Side-chain substitutions in a nanobody against a DUF4258 protein

The target is a bacterial DUF4258 domain-containing protein: MKIKFSFHAIERIKERGIEKSIIFDAIASPDKMETSSVKSDRFLFKKIYFNLQHKRDHLLIIVCEKEEDVLKVITIIDTSKISKHF

The starting nanobody, numbered sequentially along its chain, is: QVQLVESGGGVVQPGRSLRLSCAASGSIDDINLMGWYRQAPGKQRELVASINAIVGGTNYADSVKGRFTISRDNSKNTMYLQMNSLKPEDTAVYYCYALAFIEISPNVYKRTTYWGQGTQVTVSS

Predicted structure:
Amino acid sequence: MKIKFSFHAIERIKERGIEKSIIFDAIASPDKMETSSVKSDRFLFKKIYFNLQHKRDHLLIIVCEKEEDVLKVITIIDTSKISKHF
Amino acid sequence: QVQLVESGGGVVQPGRSLRLSCAASGSIDDINLMGWYRQAPGKQRELVASINAIVGGTNYADSVKGRFTISRDNSKNTMYLQMNSLKPEDTAVYYCYALAFIEISPNVYKRTTYWGQGTQVTVSS
């Protein structure tokens, strides 16, 4: 399986200073995974991780769409409000 | 290419401990994630524990939380699974695995999985 990052996702990763290995972790071993029933193969991979800059746990949400053998990372969301969005 | 060599399996009584080791060699710089799967007789292979090879974050299956500890010796590219308070339900073949994410073109990564040969853990009175 291939993983492709959209330009928007790359900008969000840089902006938040998130190590790419944490994104790969969230895809490979999510704490929670949600799928959309509305349209397409849209997936949310949710991973709680320790944010070194803020010195606290954050929730990382990877928004993806799957097409054949490609997982397309559309964007990421990084938030300290874990219970609100988990 | 990555080669994974497991050791440390055996037969033990309930409540005892074992420590599994997995040594990685070859093209190890591309490894993102290492860990352990297990397969009991008649069951599907299941994730036991994993560790991020870069930042050190760990994950555990609910059935082993608080009893098993995964760790890594970065200088030797060796991963360990300390298994405490073993139960008969932990009886399985334990497989070391590694995930590599290799950039094959700009912003496109190929996921590659490597498996060890497996080591038997048997917990019985």
């Amino acid at each position: 399986m291939k993983i492709k990052f959209s330009f928007h996702a790359i900008e969000r990763i840089k902006e938040r200073g998130i190590e790419k290995s944490i994104i790969f972790d969230a895809i490979a071993s999510p704490d929670k995974m949600e799928t959309s029933s509305v349209k397409s193969d849209r997936f949310l991979f949710k991973k709680i991780y320790f944010n070194l800059q803020h010195k606290r746990d954050h929730l990382l949400i990877i928004v993806c769409e799957k097409e054949e053998d490609v997982l397309k990372v559309i964007t990421i969301i990084d938030t300290s409000k874990i219970s609100k969005h988990f | 290419q990555v080669q994974l060599v497991e050791s440390g399996g055996g037969v033990v009584q309930p409540g005892r401990s074992l420590r599994l080791s997995c040594a990685a060699s070859g093209s190890i710089d591309d490894i993102n994630l290492m860990g352990w799967y297990r397969q009991a007789p008649g069951k599907q292979r299941e994730l036991v524990a994993s560790i991020n090879a870069i930042v050190g974050g760990t994950n555990y299956a609910d059935s082993v939380k608080g009893r098993f500890t995964i760790s890594r010796d970065n200088s030797k590219n060796t991963m360990y699974l300390q298994m405490n308070s073993l139960k008969p339900e932990d009886t399985a073949v334990y497989y070391c695995y590694a995930l590599a994410f290799i950039e094959i073109s700009p912003n496109v990564y190929k996921r590659t999985t490597y498996w060890g040969q497996g080591t038997q853990v048997t917990v019985s009175s």

Every structure and every change in binding described here is a computational prediction rather than a measurement.

We begin in the binder's CDR3 loop with Val108Glu, replacing a valine that rests against target Lys4. Predicted affinity holds about level, so the starting design remains our template, the best design so far and the one we build on. The glutamate also lies against Lys4, but despite their opposite charges no salt bridge appears, which may be why the acid adds nothing.

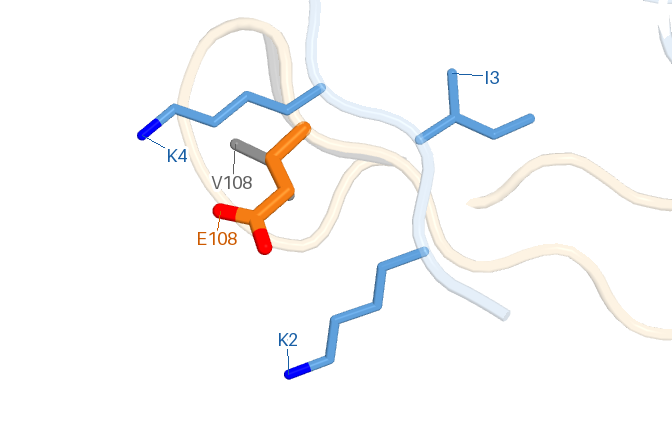
Val108Glu beside target Lys2, Ile3 and Lys4, with the old side chain gray, the new one orange and target residues blue. The close-ups each come from a single predicted structure, whose polar contacts are dashed; a bond that most other predictions lack is treated as absent in the text.

In the same loop, Ile104Val shortens a side chain that touches target Lys2. The predicted effect is neutral, and we keep the template. The valine has no lasting contact with the target, but binder Val108 now reaches Lys2, and binder Asn32 forms a hydrogen bond to target Asp25. Either these compensate, or the original contact is worth little.

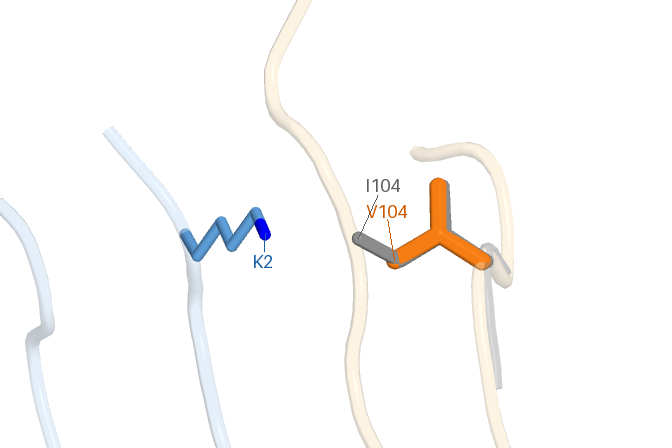
Ile104Val with target Lys2.

Now we move to CDR2 for Asn52His. The asparagine hydrogen-bonds to the backbone of target Ser21, in a helix. Predicted affinity falls, and the variant is set aside. Histidine bonds to target Asp25 instead, and binder Phe101 gains contact with target Ala28, but binder Asn32 and Val55 lose their packing against target Ser21 and Glu19, respectively. The ring seems to win its new partner by disturbing its neighbours.

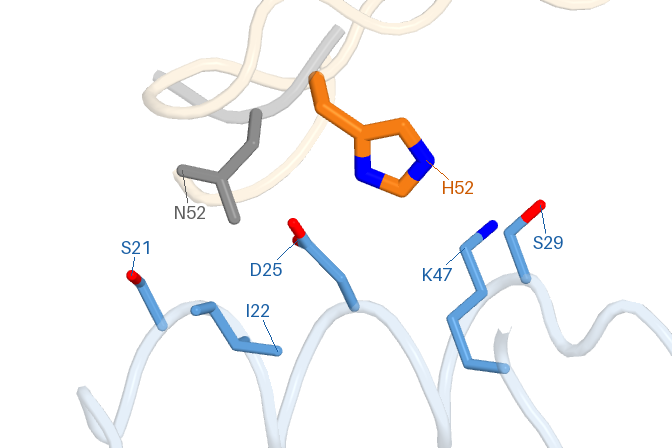
Asn52His among target Ser21, Ile22, Asp25, Ser29 and Lys47.

Asn52Arg puts a long, charged side chain in place of that same asparagine, with its bond to the Ser21 backbone. The predicted effect is negative, so Asn52 stays. Arginine makes a salt bridge with target Asp25, yet the backbone bond goes, the same neighbouring contacts are lost, and binder Asn32 also leaves target Phe24. A compact fit apparently matters more here than a charge pair.

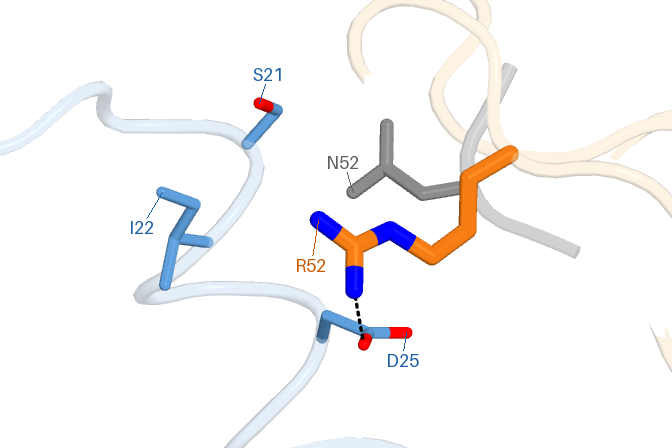
Asn52Arg near target Ser21, Ile22 and Asp25.

Back in CDR3, consider Asn107His. This asparagine touches target Ile10, and its backbone hydrogen-bonds to that of target Phe5. Predicted affinity is essentially unchanged, and the template stands. Histidine reproduces both interactions, plausibly because a bond between backbones requires no particular side chain.

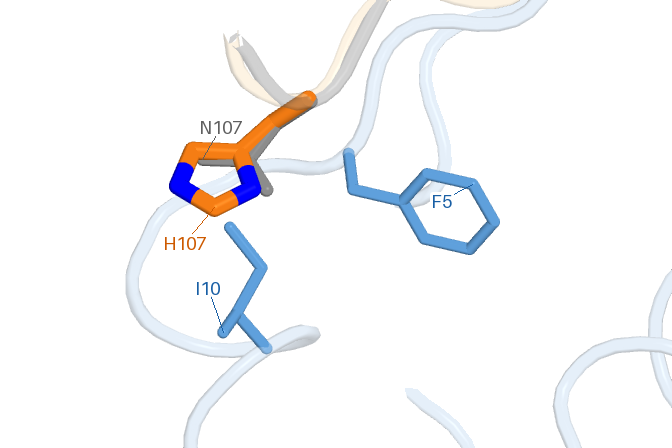
Asn107His with target Phe5 and Ile10.

Ile104Pro returns us to the isoleucine lying against target Lys2. Predicted affinity falls sharply, and we discard the variant. It has no reliable placement on the target, so we have no contacts to interpret. Since valine gives up the Lys2 contact at no cost, the likelier trouble is proline's ring, which restricts the backbone and may distort this part of CDR3.

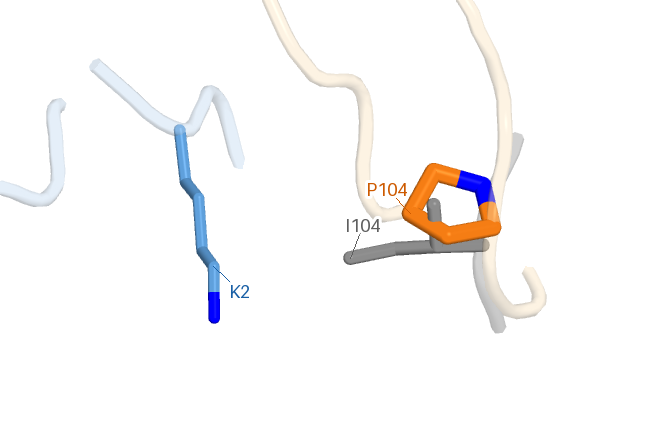
Ile104Pro beside target Lys2.

Phe101Val swaps an aromatic ring in CDR3, in contact with target Ile3 and Phe24, for a small branched side chain. Predicted affinity rises, and this variant becomes the template. Valine keeps only Phe24, while binder Asn32 gains a hydrogen bond to target Asp25. We saw that bond bring no net benefit with Ile104Val, so it is an incomplete explanation. Perhaps less bulk lets the binder settle more comfortably against the helix.

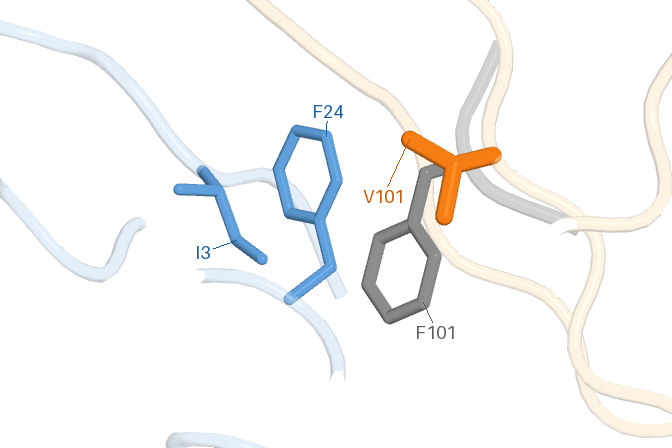
Phe101Val with target Ile3 and Phe24.

In CDR2, Ile54Val trims a residue that leans on target Ser21. The predicted effect is neutral, and the template keeps its isoleucine. Valine still reaches Ser21, although binder Leu33 loses touch with target Asp25. The extra carbon of isoleucine appears to matter little.

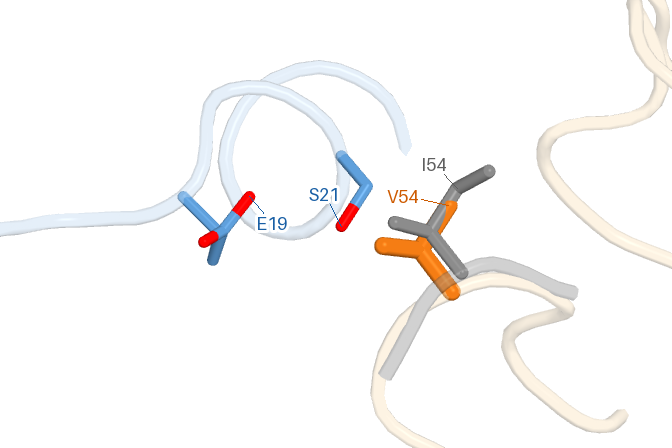
Ile54Val near target Glu19 and Ser21.

Next comes Tyr109Trp, in CDR3. The tyrosine pairs its backbone with that of target Ile3, nestles against target Phe5, Lys20 and Phe24, and hydrogen-bonds to Lys20. The predicted effect is strongly negative, so the tyrosine stays. No trustworthy bound arrangement emerges for this variant. Tyrosine sits where a target strand meets a helix, and we can infer that the larger double ring is a poor match for that space.

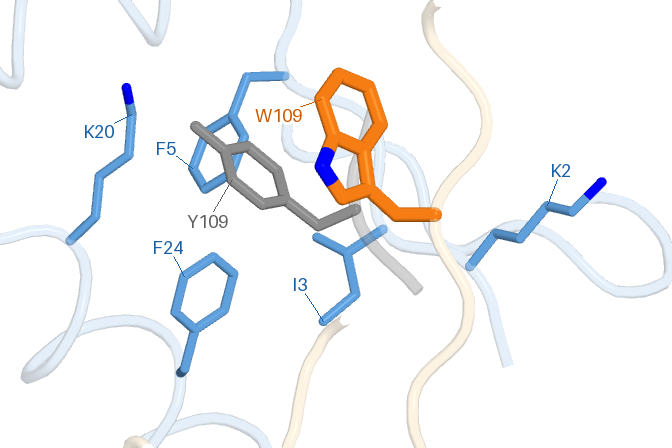
Tyr109Trp laid onto the template's pose, with target Lys2, Ile3, Phe5, Lys20 and Phe24.

Val101Ile adds a carbon to the recently introduced valine, which touches target Phe24. Predicted affinity stays about where it is, and we continue with valine. Isoleucine makes the same contact, suggesting that either branched aliphatic residue suits this spot better than phenylalanine does.

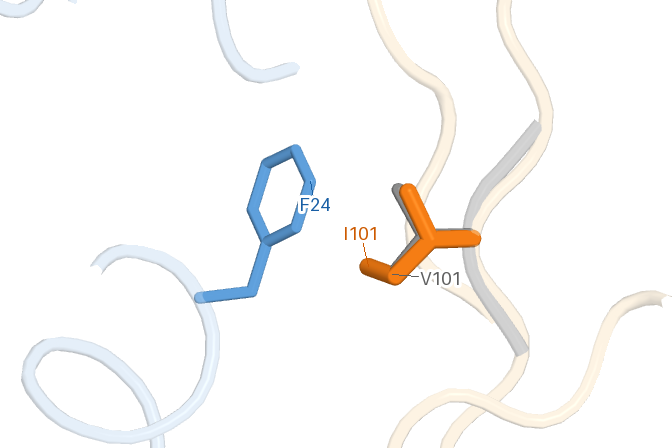
Val101Ile beside target Phe24.

With Val108Lys, a basic side chain replaces the valine that sits against target Lys4. There is a large fall in predicted affinity, and the substitution is dropped. The model cannot place this binder with any certainty. Repulsion from target Lys2 and Lys4 is a reasonable guess, since glutamate, also charged but of opposite sign, is tolerated here.

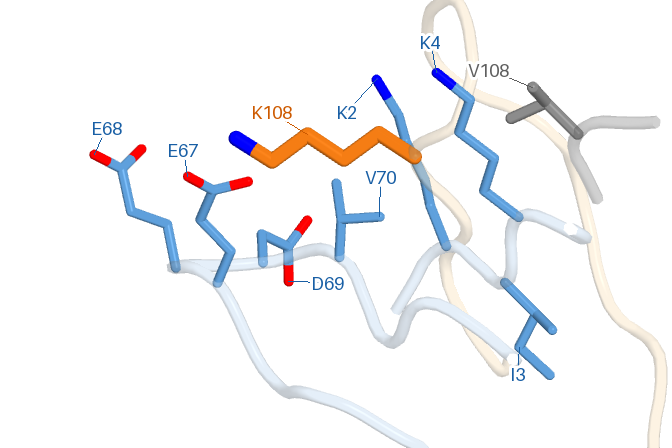
Val108Lys laid onto the template's pose, with target Lys2 to Lys4 and Glu67 to Val70.

Tyr109Gln puts a flexible amide where the tyrosine pairs with target Ile3 and meets Phe5, Lys20 and Phe24. Predicted affinity falls steeply, leaving the template as it is. Again the complex is too uncertain to read. Glutamine can form hydrogen bonds, but it probably cannot replace the broad, flat surface that tyrosine presents to the target's phenylalanines.

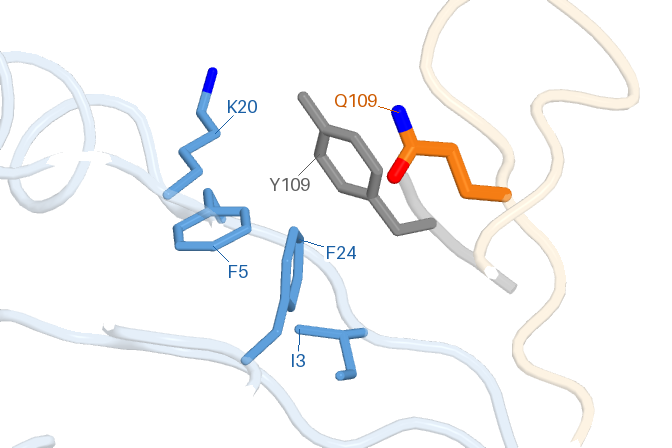
Tyr109Gln overlaid on the template's pose, with target Ile3, Phe5, Lys20 and Phe24.

Further along CDR3, Arg111Pro replaces an arginine that touches target Met1 and shares a backbone hydrogen bond with it. The predicted effect is positive, and Pro111 joins Val101 in the template. Proline gives up Met1 and rests on target Ile3. Meanwhile binder Leu99 gains contact with target Phe24, and binder Val108 with target Lys2. Added nonpolar packing, perhaps with a stiffer loop, seems to outweigh the lost bond. Compare position 104, and you see how much proline's effect depends on its location.

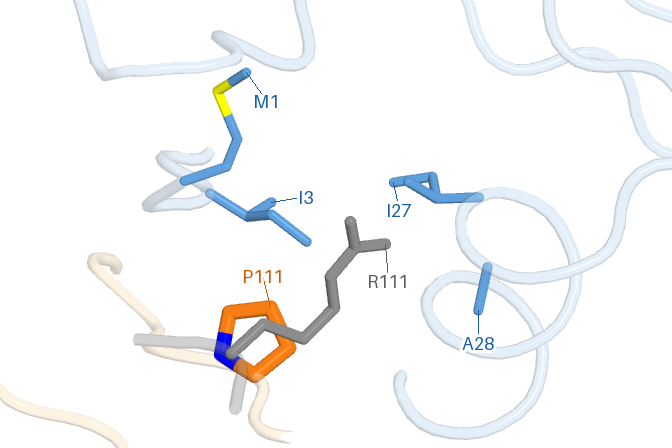
Arg111Pro among target Met1, Ile3, Ile27 and Ala28.

On this template we try Tyr109Lys. The tyrosine still pairs with target Ile3 and lies against Phe5, Lys20 and Phe24, though it no longer hydrogen-bonds to Lys20. The predicted effect is heavily negative, and we retain the tyrosine. The variant yields no dependable complex. Lysine lacks the ring and would bring a like charge near Lys20. Taken with tryptophan and glutamine, it suggests that this site needs an aromatic ring of about tyrosine's size.

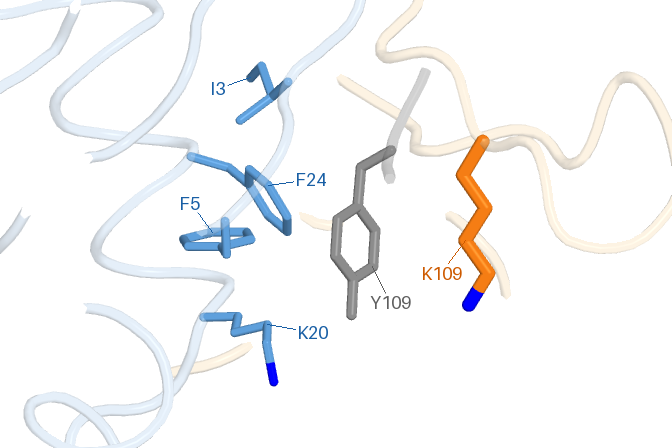
Tyr109Lys placed on the template's pose, with target Ile3, Phe5, Lys20 and Phe24.

Val108Ile enlarges the valine that now touches both Lys2 and Lys4 of the target. Predicted affinity rises, and we carry the substitution forward. Isoleucine contacts the same lysines, possibly covering more of their hydrocarbon stems, and binder Tyr109 gains packing against target Ile3. Binder Asn107 leaves target Ile10 and now bonds to the backbone of target Phe5 through its side chain rather than its main chain. The benefit may come partly from this wider adjustment along the strand.

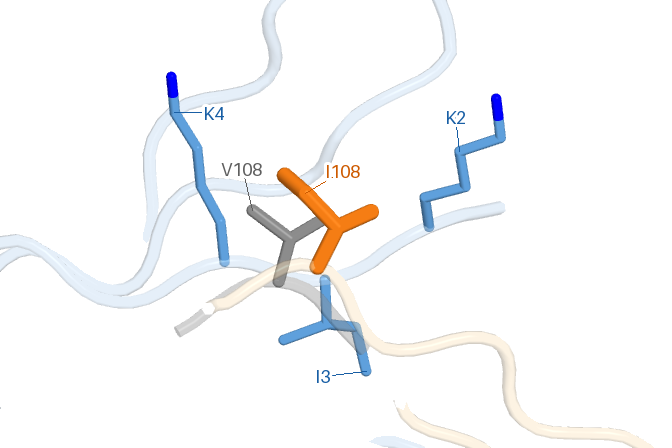
Val108Ile beside target Lys2, Ile3 and Lys4.

Asn107Tyr exchanges that asparagine, bonded to the Phe5 backbone, for a large aromatic residue. Predicted affinity falls, so the template keeps Asn107. Tyrosine restores the main-chain pairing with Phe5 and spreads over target Ser6, Phe7 and Ile10. However, binder Leu99 loses target Ala28, and binder Tyr109 loses its packing against target Ile3. The smaller histidine is tolerated on an earlier template, so tyrosine's bulk may be shifting the loop away from more useful contacts.

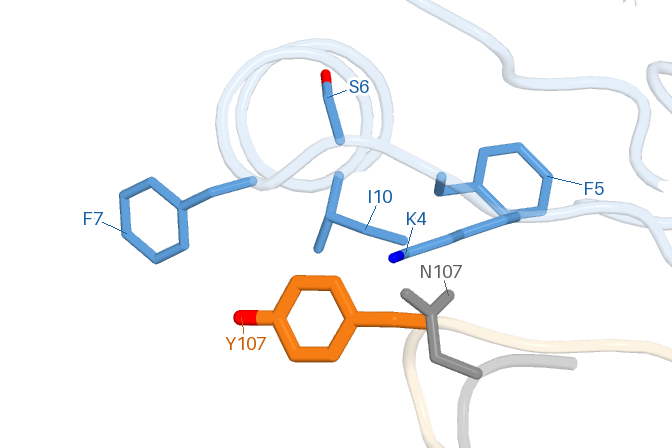
Asn107Tyr among target Lys4, Phe5, Ser6, Phe7 and Ile10.

The best design overall combines Phe101Val, Val108Ile and Arg111Pro. Its interface is modelled with confidence, and its predicted affinity is far above that of the starting nanobody. Here is its sequence: QVQLVESGGGVVQPGRSLRLSCAASGSIDDINLMGWYRQAPGKQRELVASINAIVGGTNYADSVKGRFTISRDNSKNTMYLQMNSLKPEDTAVYYCYALAVIEISPNIYKPTTYWGQGTQVTVSS

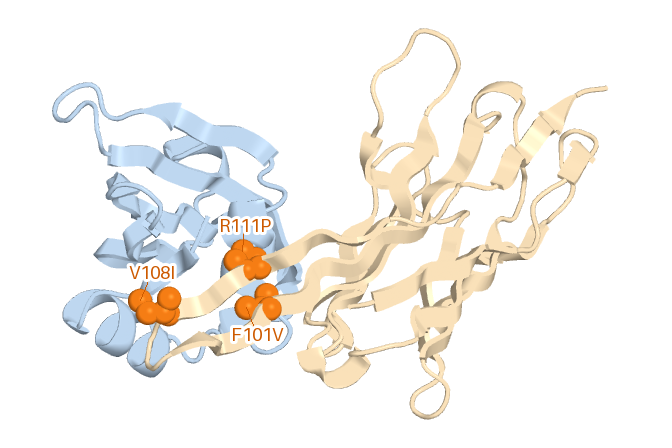
The whole final complex, with the target pale blue, the binder pale orange and the side chains that differ from the start as orange spheres.

So what does this target want from a binder? The predictions favor a CDR3 that runs along the target strand from Lys2 to Phe5 and covers Phe24 on the nearby helix. Binder Tyr109 appears to be the anchor, joining backbone pairing on the strand to ring packing against both elements. Around it, the favored binder residues are nonpolar and modest in size: isoleucine at 108 against target Lys2 and Lys4, valine or isoleucine at 101 against Phe24, and proline at 111 against Ile3, with Leu99 covering Phe24 and Ala28. Small, polar asparagines suit binder positions 52 and 107, where they hydrogen-bond to target Ser21 and Phe5, while positions 54 and 104 tolerate trimming to valine.

The predictions argue against tryptophan, glutamine or lysine at binder position 109, lysine at 108 and proline at 104. They also disfavor histidine or arginine at 52 and tyrosine at 107, where a larger side chain finds new contacts of its own while other binder residues lose theirs.